# Review of minibinder variants against a Xanthomonas DUF4279 protein

The target is a DUF4279 domain-containing protein from Xanthomonas.

Target sequence: MTEDSYKISLRIWHPTSSSSTIVDEVGLKSNFLQSVGDRRKNPNGNELDGFYKQSYCTFSIAEKVCGCFVDGLNSALPLLKEKRDYFSQVRREGGRLDLFVGVFVESSSGFILKYVDMGALADLGIDLSVEFYI

Starting binder: MRLRARRVGFEVTAEAPELPGVPLEIEISMEGKDLIVNLRILDRKARKGRVRFSFRISFRRIS

Co-folded model of the target and the binder:
């Protein structure tokens, strides 16, 4: 039986910190970086009027792993907890964070979030965004 | 669809996007203290081609 697979990214929005500051504080492999104060560009790379009003940075937690994403989440929690104070600083400064999960569905389309894991995410102040590819 | 559940120390909110024209069953419930999310495609025609959708689960401390 073919099993599901998943990817997990940490995403940070920050109204005042530059992308380079966020990258230095997070210390994970970055996937996408956009810095507050940089000139806006459309998807083709052409300049638009105005400047980004906030930074948006994404970081790799898991790069397409077989199995249920909850296992990947549990494996990542110790690393995320090490950055708890920085995440709190981001929120105090008006930013927000979440974990993005992409699930490549093969056999099932569901999951169970244990009370302990939900509590850990609540303590970190991180939302969970789940996307299914069927 | 939206589920709100209150537990000691935090509130769990799960929101799914509206997907008009896609026959899906999204079931979000609690079993004891755990959050259960099930997703089922009700019509095989809806699975033709790649289907993508997402939803957000928020955790907020209450006290």

All structures, and all judgments of stronger, weaker or unchanged binding, are computed rather than measured.

1. The starting binder is the initial template, and the first substitution is F59->S. F59 rests against a nonpolar target patch formed by L113, M118, L121, A122 and L128. Calculations indicate that the change is about neutral toward complex formation, so the template stays. Serine leaves the patch, touching target G125 and making a backbone hydrogen bond to D127. The contacts do not explain why losing so much packing costs so little.

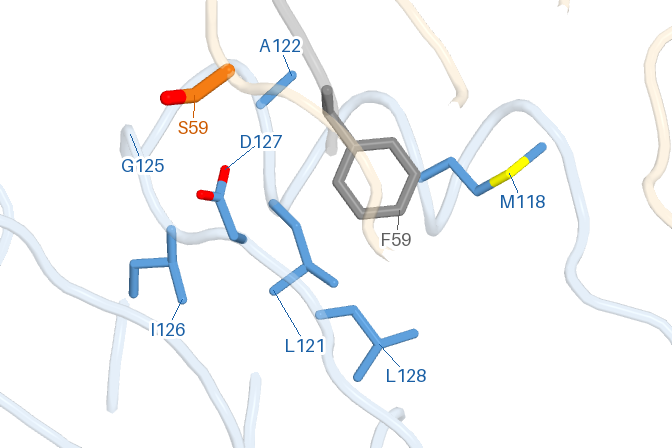
F59->S near target M118, L121, A122, G125 and D127, with the old side chain gray, the new one orange and target residues blue. Dashes in these pictures mark polar contacts in a single prediction; the text goes by what most predictions agree on, which may be fewer bonds.

2. L39->H/R61->Y replaces a leucine lying against target S109 and F132 and an arginine salt-bridged to target D123. Compared with the template, the pair produces equivalent predicted binding and is not kept. H39 retains both neighbors and adds hydrogen bonds to target D4 and the S107 backbone, while Y61 hydrogen-bonds to D123. These bonds may offset the lost salt bridge.

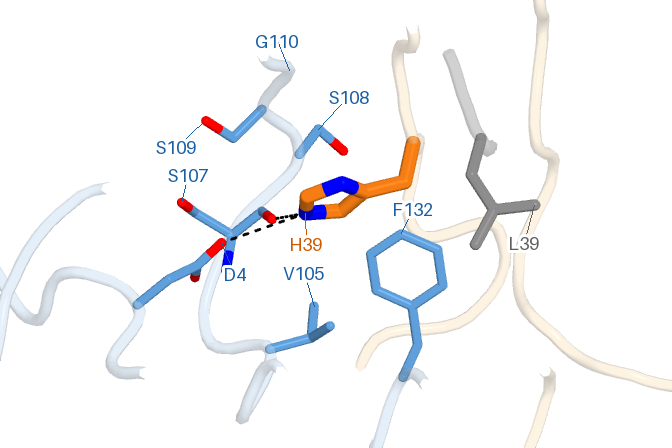
L39->H with target D4, V105, S107, S109 and F132.

3. V51->G/S58->I changes a valine whose backbone pairs with target I134 and a serine that only grazes target D127. With both in place, predicted binding stays level, and the template is unchanged. G51 preserves the backbone hydrogen bond, which needs no side chain and may account for the tolerance. I58 settles against D127 without evident benefit.

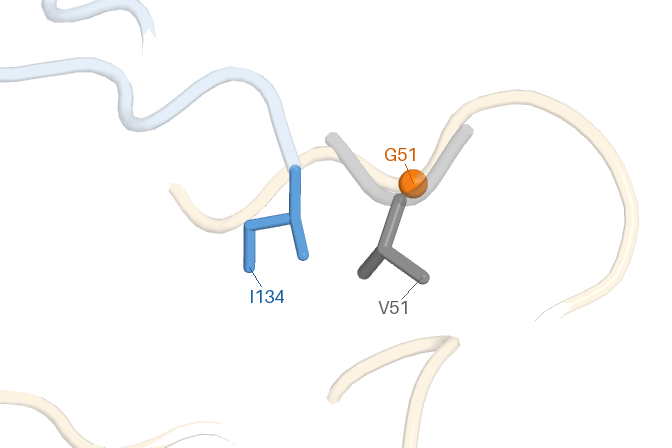
V51->G beside target I134.

4. F10->V shrinks a side chain that covers Y115, M118, G119 and A122 on a target helix. In the model, the binder appears to hold the target just as tightly, and the variant is set aside. Valine hardly reaches the helix, which suggests that the ring's packing brings little net advantage.

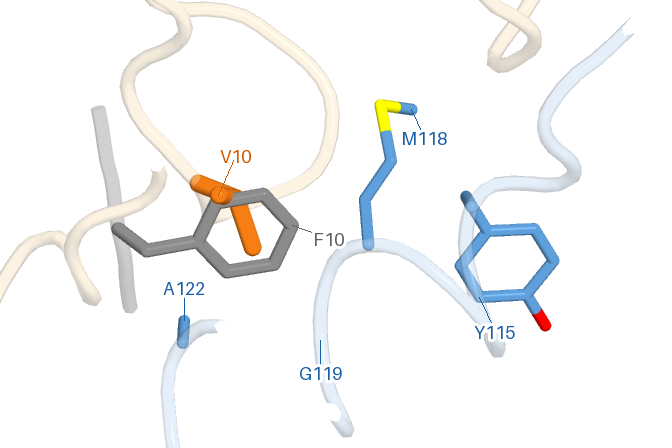
F10->V facing target Y115, M118, G119 and A122.

5. The binder is altered by R52->K/F59->W. R52 lies along target E131 and Y133, forming a salt bridge with the former, and F59 occupies the nonpolar patch. The predicted grip remains as it was, and so does the template. K52 keeps the packing without the bridge; W59 covers the same patch and hydrogen-bonds to the target's I126 backbone. The effects may cancel, or both may be small.

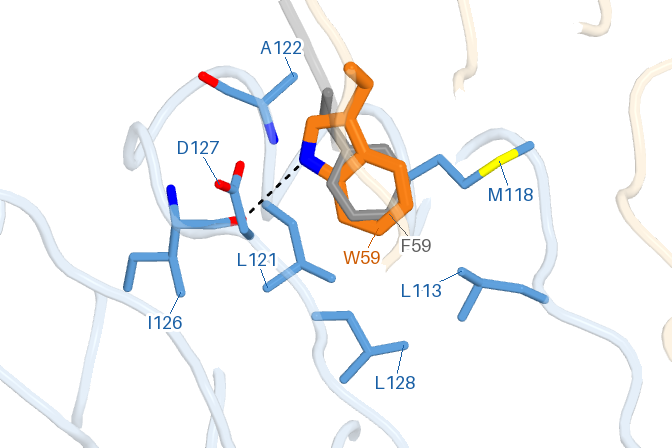
F59->W among target L113, M118, L121, A122, I126 and L128.

6. R56->E reverses a charge. R56 forms salt bridges with target D98 and D127 and a hydrogen bond with S129, but also sits near target R11 and R96. The calculations find the reversal neutral toward complex formation, and it is not adopted. E56 pairs with R96 while approaching the like-charged D98. On this mixed surface, either charge probably meets both attraction and repulsion.

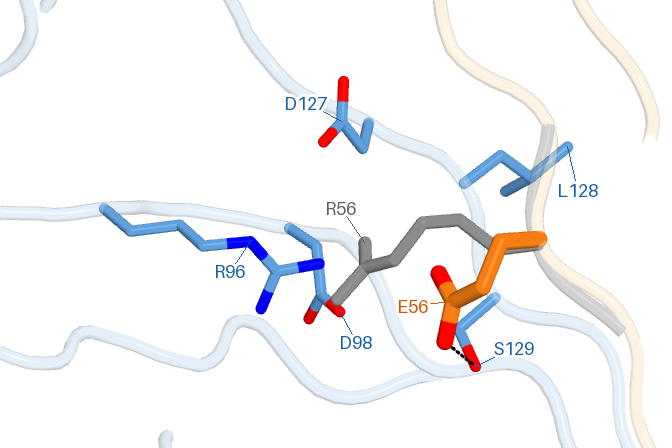
R56->E with target R96, D98, D127 and S129.

7. F10->I/F53->I removes two rings: F10 lies on the target helix, while F53 engages target F132 through its backbone. Relative to the template, the pair gives tighter predicted binding, and this variant becomes the template. I10 still touches target Y115 and G119, and both I53 and binder L39 now reach target I134. Isoleucine favors strands and may fit more easily, but neither substitution can be credited alone.

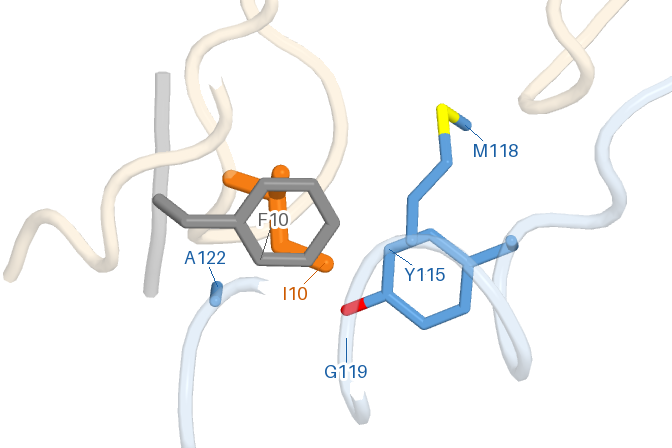
F10->I against target Y115, M118, G119 and A122.

8. V8->A trims a binder loop residue that leans on target Y115 and makes a backbone hydrogen bond to it. With alanine in place, predicted binding rises, and the substitution is carried forward. Both interactions persist, so the contacts offer no clear explanation. A smaller side chain may let the loop settle with less strain.

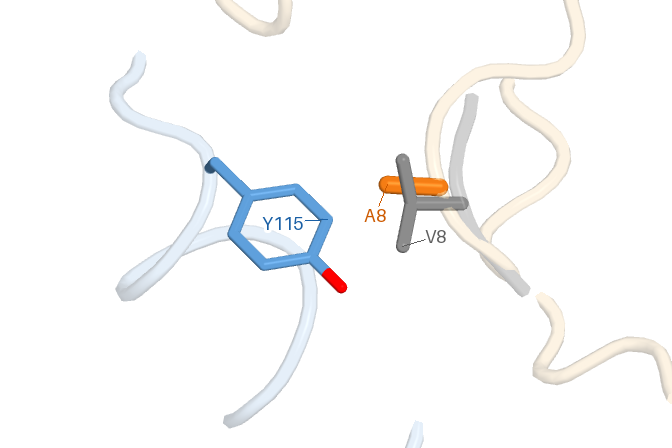
V8->A beside target Y115.

9. In I57->L/R60->F, the original isoleucine touches target F111 and pairs with the L128 backbone, while the arginine only brushes target A122. With these substitutions, the modelled binder appears to bind less tightly, and the template stands. L57 keeps its contacts and adds packing against L128, F60 stays peripheral, and binder R56 loses its bridge to target D127. Leucine's weaker strand preference or a poorly buried phenylalanine could be responsible.

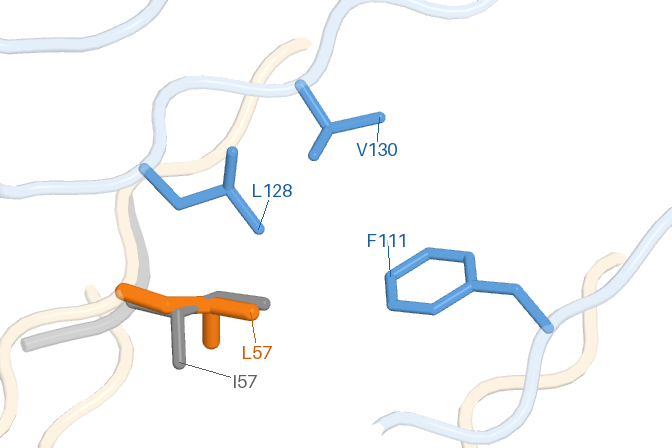
I57->L with target F111, L128 and V130.

10. The binder receives I36->E/R60->M, where I36 sits against target I112 and R60 is at the fringe near A122. Its predicted grip loosens, and the pair is dropped. E36 still meets I112, placing a charge against a nonpolar side chain, which is plausibly costly. However, this variant and the previous one both remove R60, so that loss may matter too.

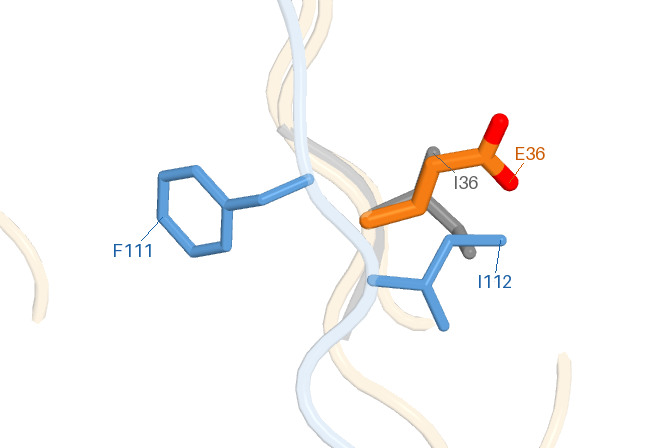
I36->E next to target F111 and I112.

11. K33->T/S58->D replaces a lysine resting on target Y115 and a serine that, in this template, hydrogen-bonds to target D127. Calculations indicate little effect on complex formation, and neither is retained. T33 maintains the Y115 contact, while D58 puts a negative charge beside D127. Any repulsion seems mild or compensated.

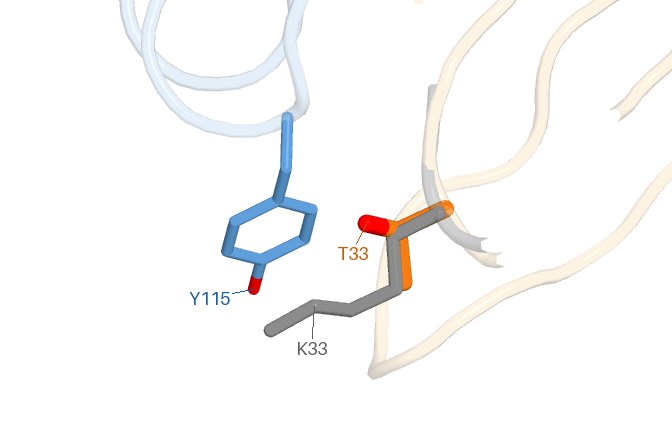
K33->T beside target Y115.

12. V12->M lengthens a binder strand residue in contact with target M118. Against the template, it produces looser predicted binding and is rejected. Methionine finds no stable target partner, and packing is lost between binder I57 and target F111 and between binder F59 and target L128. The longer chain probably disturbs a snug nonpolar cluster.

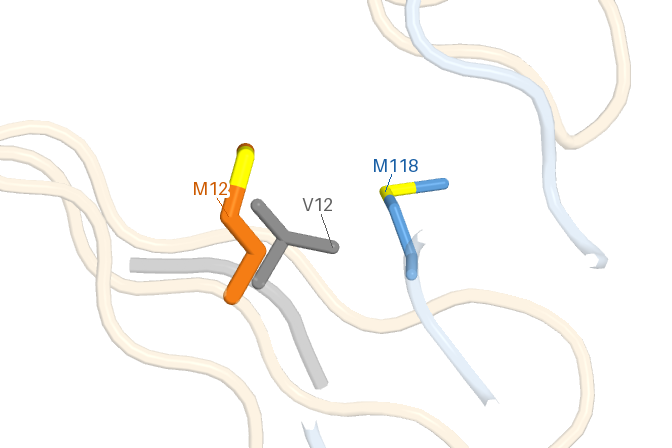
V12->M near target M118.

13. I53->K introduces a charge where the template's contact is a backbone hydrogen bond with target F132. With lysine in place, computed binding holds level, and I53 stays. The backbone bond survives, as it does with phenylalanine and isoleucine, suggesting that strand pairing here accommodates quite different side chains.

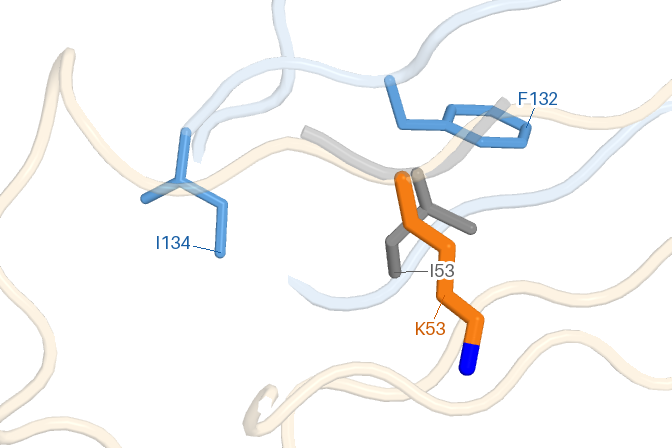
I53->K with target F132 and I134.

14. L35->Y enlarges a residue that pairs with the backbone of target L113 and nestles against L113 and M118. With tyrosine, the binder is predicted to bind far less tightly, so leucine remains. The binder shifts on the target: Y35 moves to target G119 and A122, and binder I10 takes over the pairing with L113. The likely cause is a ring too bulky for leucine's space.

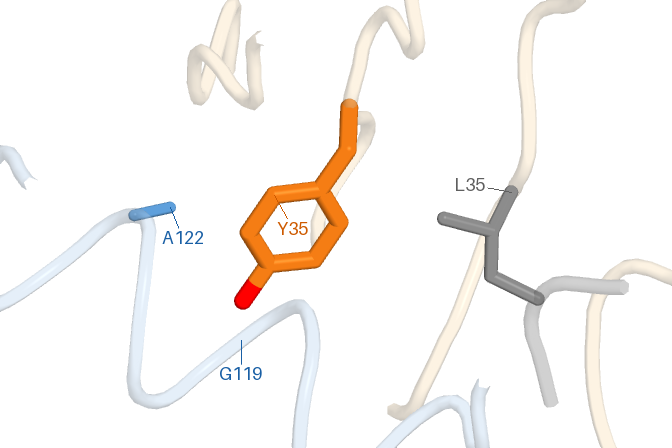
L35->Y with target G119 and A122, the old binder superimposed on the new pose.

15. The binder is changed by R61->A, removing a side chain that touches target G119 and forms a salt bridge with D123. Its computed grip is thereby loosened, and arginine is kept. Alanine only skims target A122, and binder A8 and I10 lose contact with Y115. Since tyrosine also bonds to D123 and is tolerated in variant 2, a long side chain with a polar tip may be what counts.

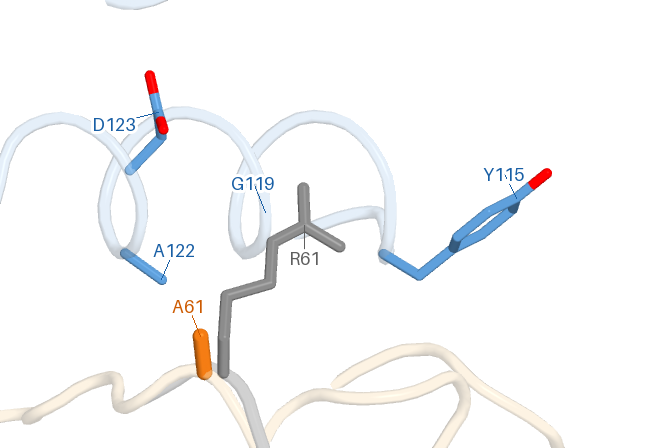
R61->A near target Y115, G119, A122 and D123.

16. R47->L replaces a binder loop arginine that hydrogen-bonds to the backbone of target E106. Calculations indicate that it favors complex formation, and it enters the template. Leucine itself scarcely meets target I134, but binder I41 gains packing with target S107 and I134 and a backbone hydrogen bond to S108. The benefit may be indirect, although similar I41 contacts also appear in variants that do not improve.

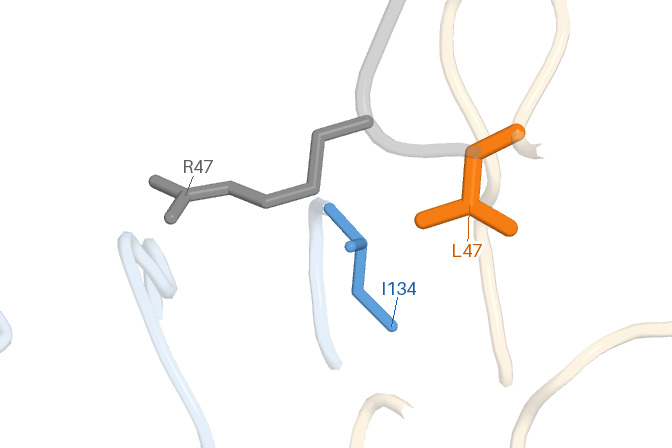
R47->L near target I134, the old binder superimposed on the new pose.

17. I10->V shortens a residue that touches target Y115. Compared with the template, it yields about equal predicted binding, and I10 is retained. Valine makes only glancing contact with the helix, and binder A8 loses its hydrogen bond to Y115. As in variant 4, extensive packing from position 10 seems dispensable.

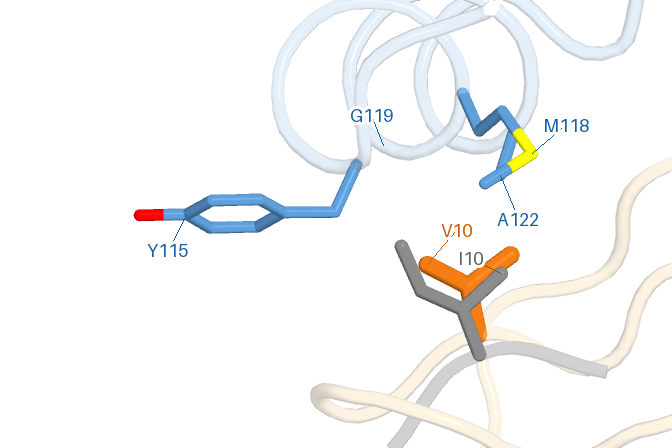
I10->V facing target Y115, M118, G119 and A122.

18. A8->G/F55->V reduces two side chains. A8 touches and hydrogen-bonds to target Y115, while F55 spans target F111, V130 and F132. With both substitutions in place, predicted binding rises, and they are adopted. G8 keeps the backbone bond to Y115; V55 keeps the backbone pairing with V130 and the packing against F132. Binder I53 and I57 gain packing with target F132 and L128, respectively. Less bulk may let the strand seat better, though the two effects cannot be separated.

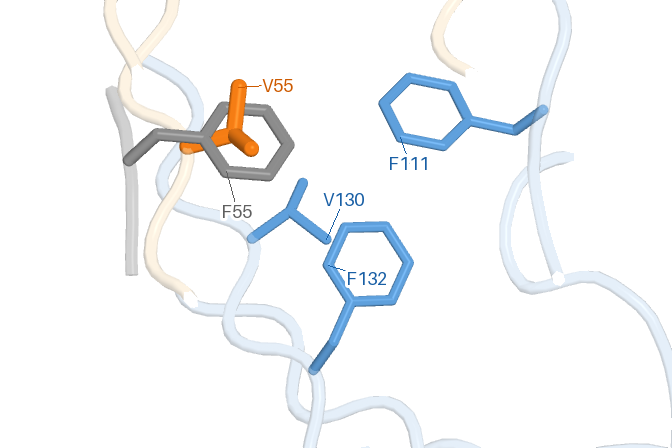
F55->V with target F111, V130 and F132.

Variant 18 is the best design overall. It carries V8->G/F10->I/R47->L/F53->I/F55->V relative to the start, its predicted binding is far better, and its interface is modelled with confidence.

Final binder: MRLRARRGGIEVTAEAPELPGVPLEIEISMEGKDLIVNLRILDRKALKGRVRISVRISFRRIS

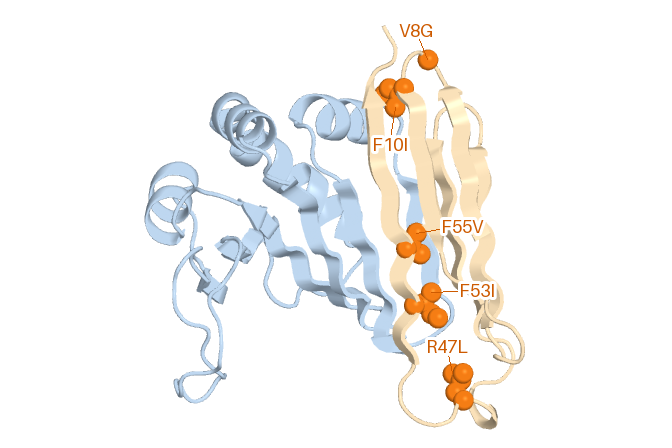
The final complex, with the target pale blue, the binder pale orange and side chains that differ from the start as orange spheres.

The predictions favor a binder that pairs a strand with each of two target strands. Binder L35, V37 and L39 bond to the backbones of target L113, F111 and S109, while binder V51, I53, V55 and I57 bond to those of target I134, F132, V130 and L128. Aliphatic side chains of moderate size suit these positions, several of them covering target F111, F132 and I134. Rings at binder 53 and 55 appear unnecessary, although each was removed alongside another substitution.

Near the target helix, the models prefer binder L35 and a compact V12 against M118, a small residue at 8 beside Y115, and a side chain at 61 that can bond to D123. In the binder loop near target I134, leucine at 47 is favored over arginine. Binder positions 10, 56 and 59 tolerate considerable change, so extra contacts alone are a poor guide.

The predictions argue most strongly against a bulky ring at binder 35, and also against lengthening 12 or truncating 61. With less certainty, because they were changed only in pairs, they favor leaving binder I36, I57 and R60 as they are.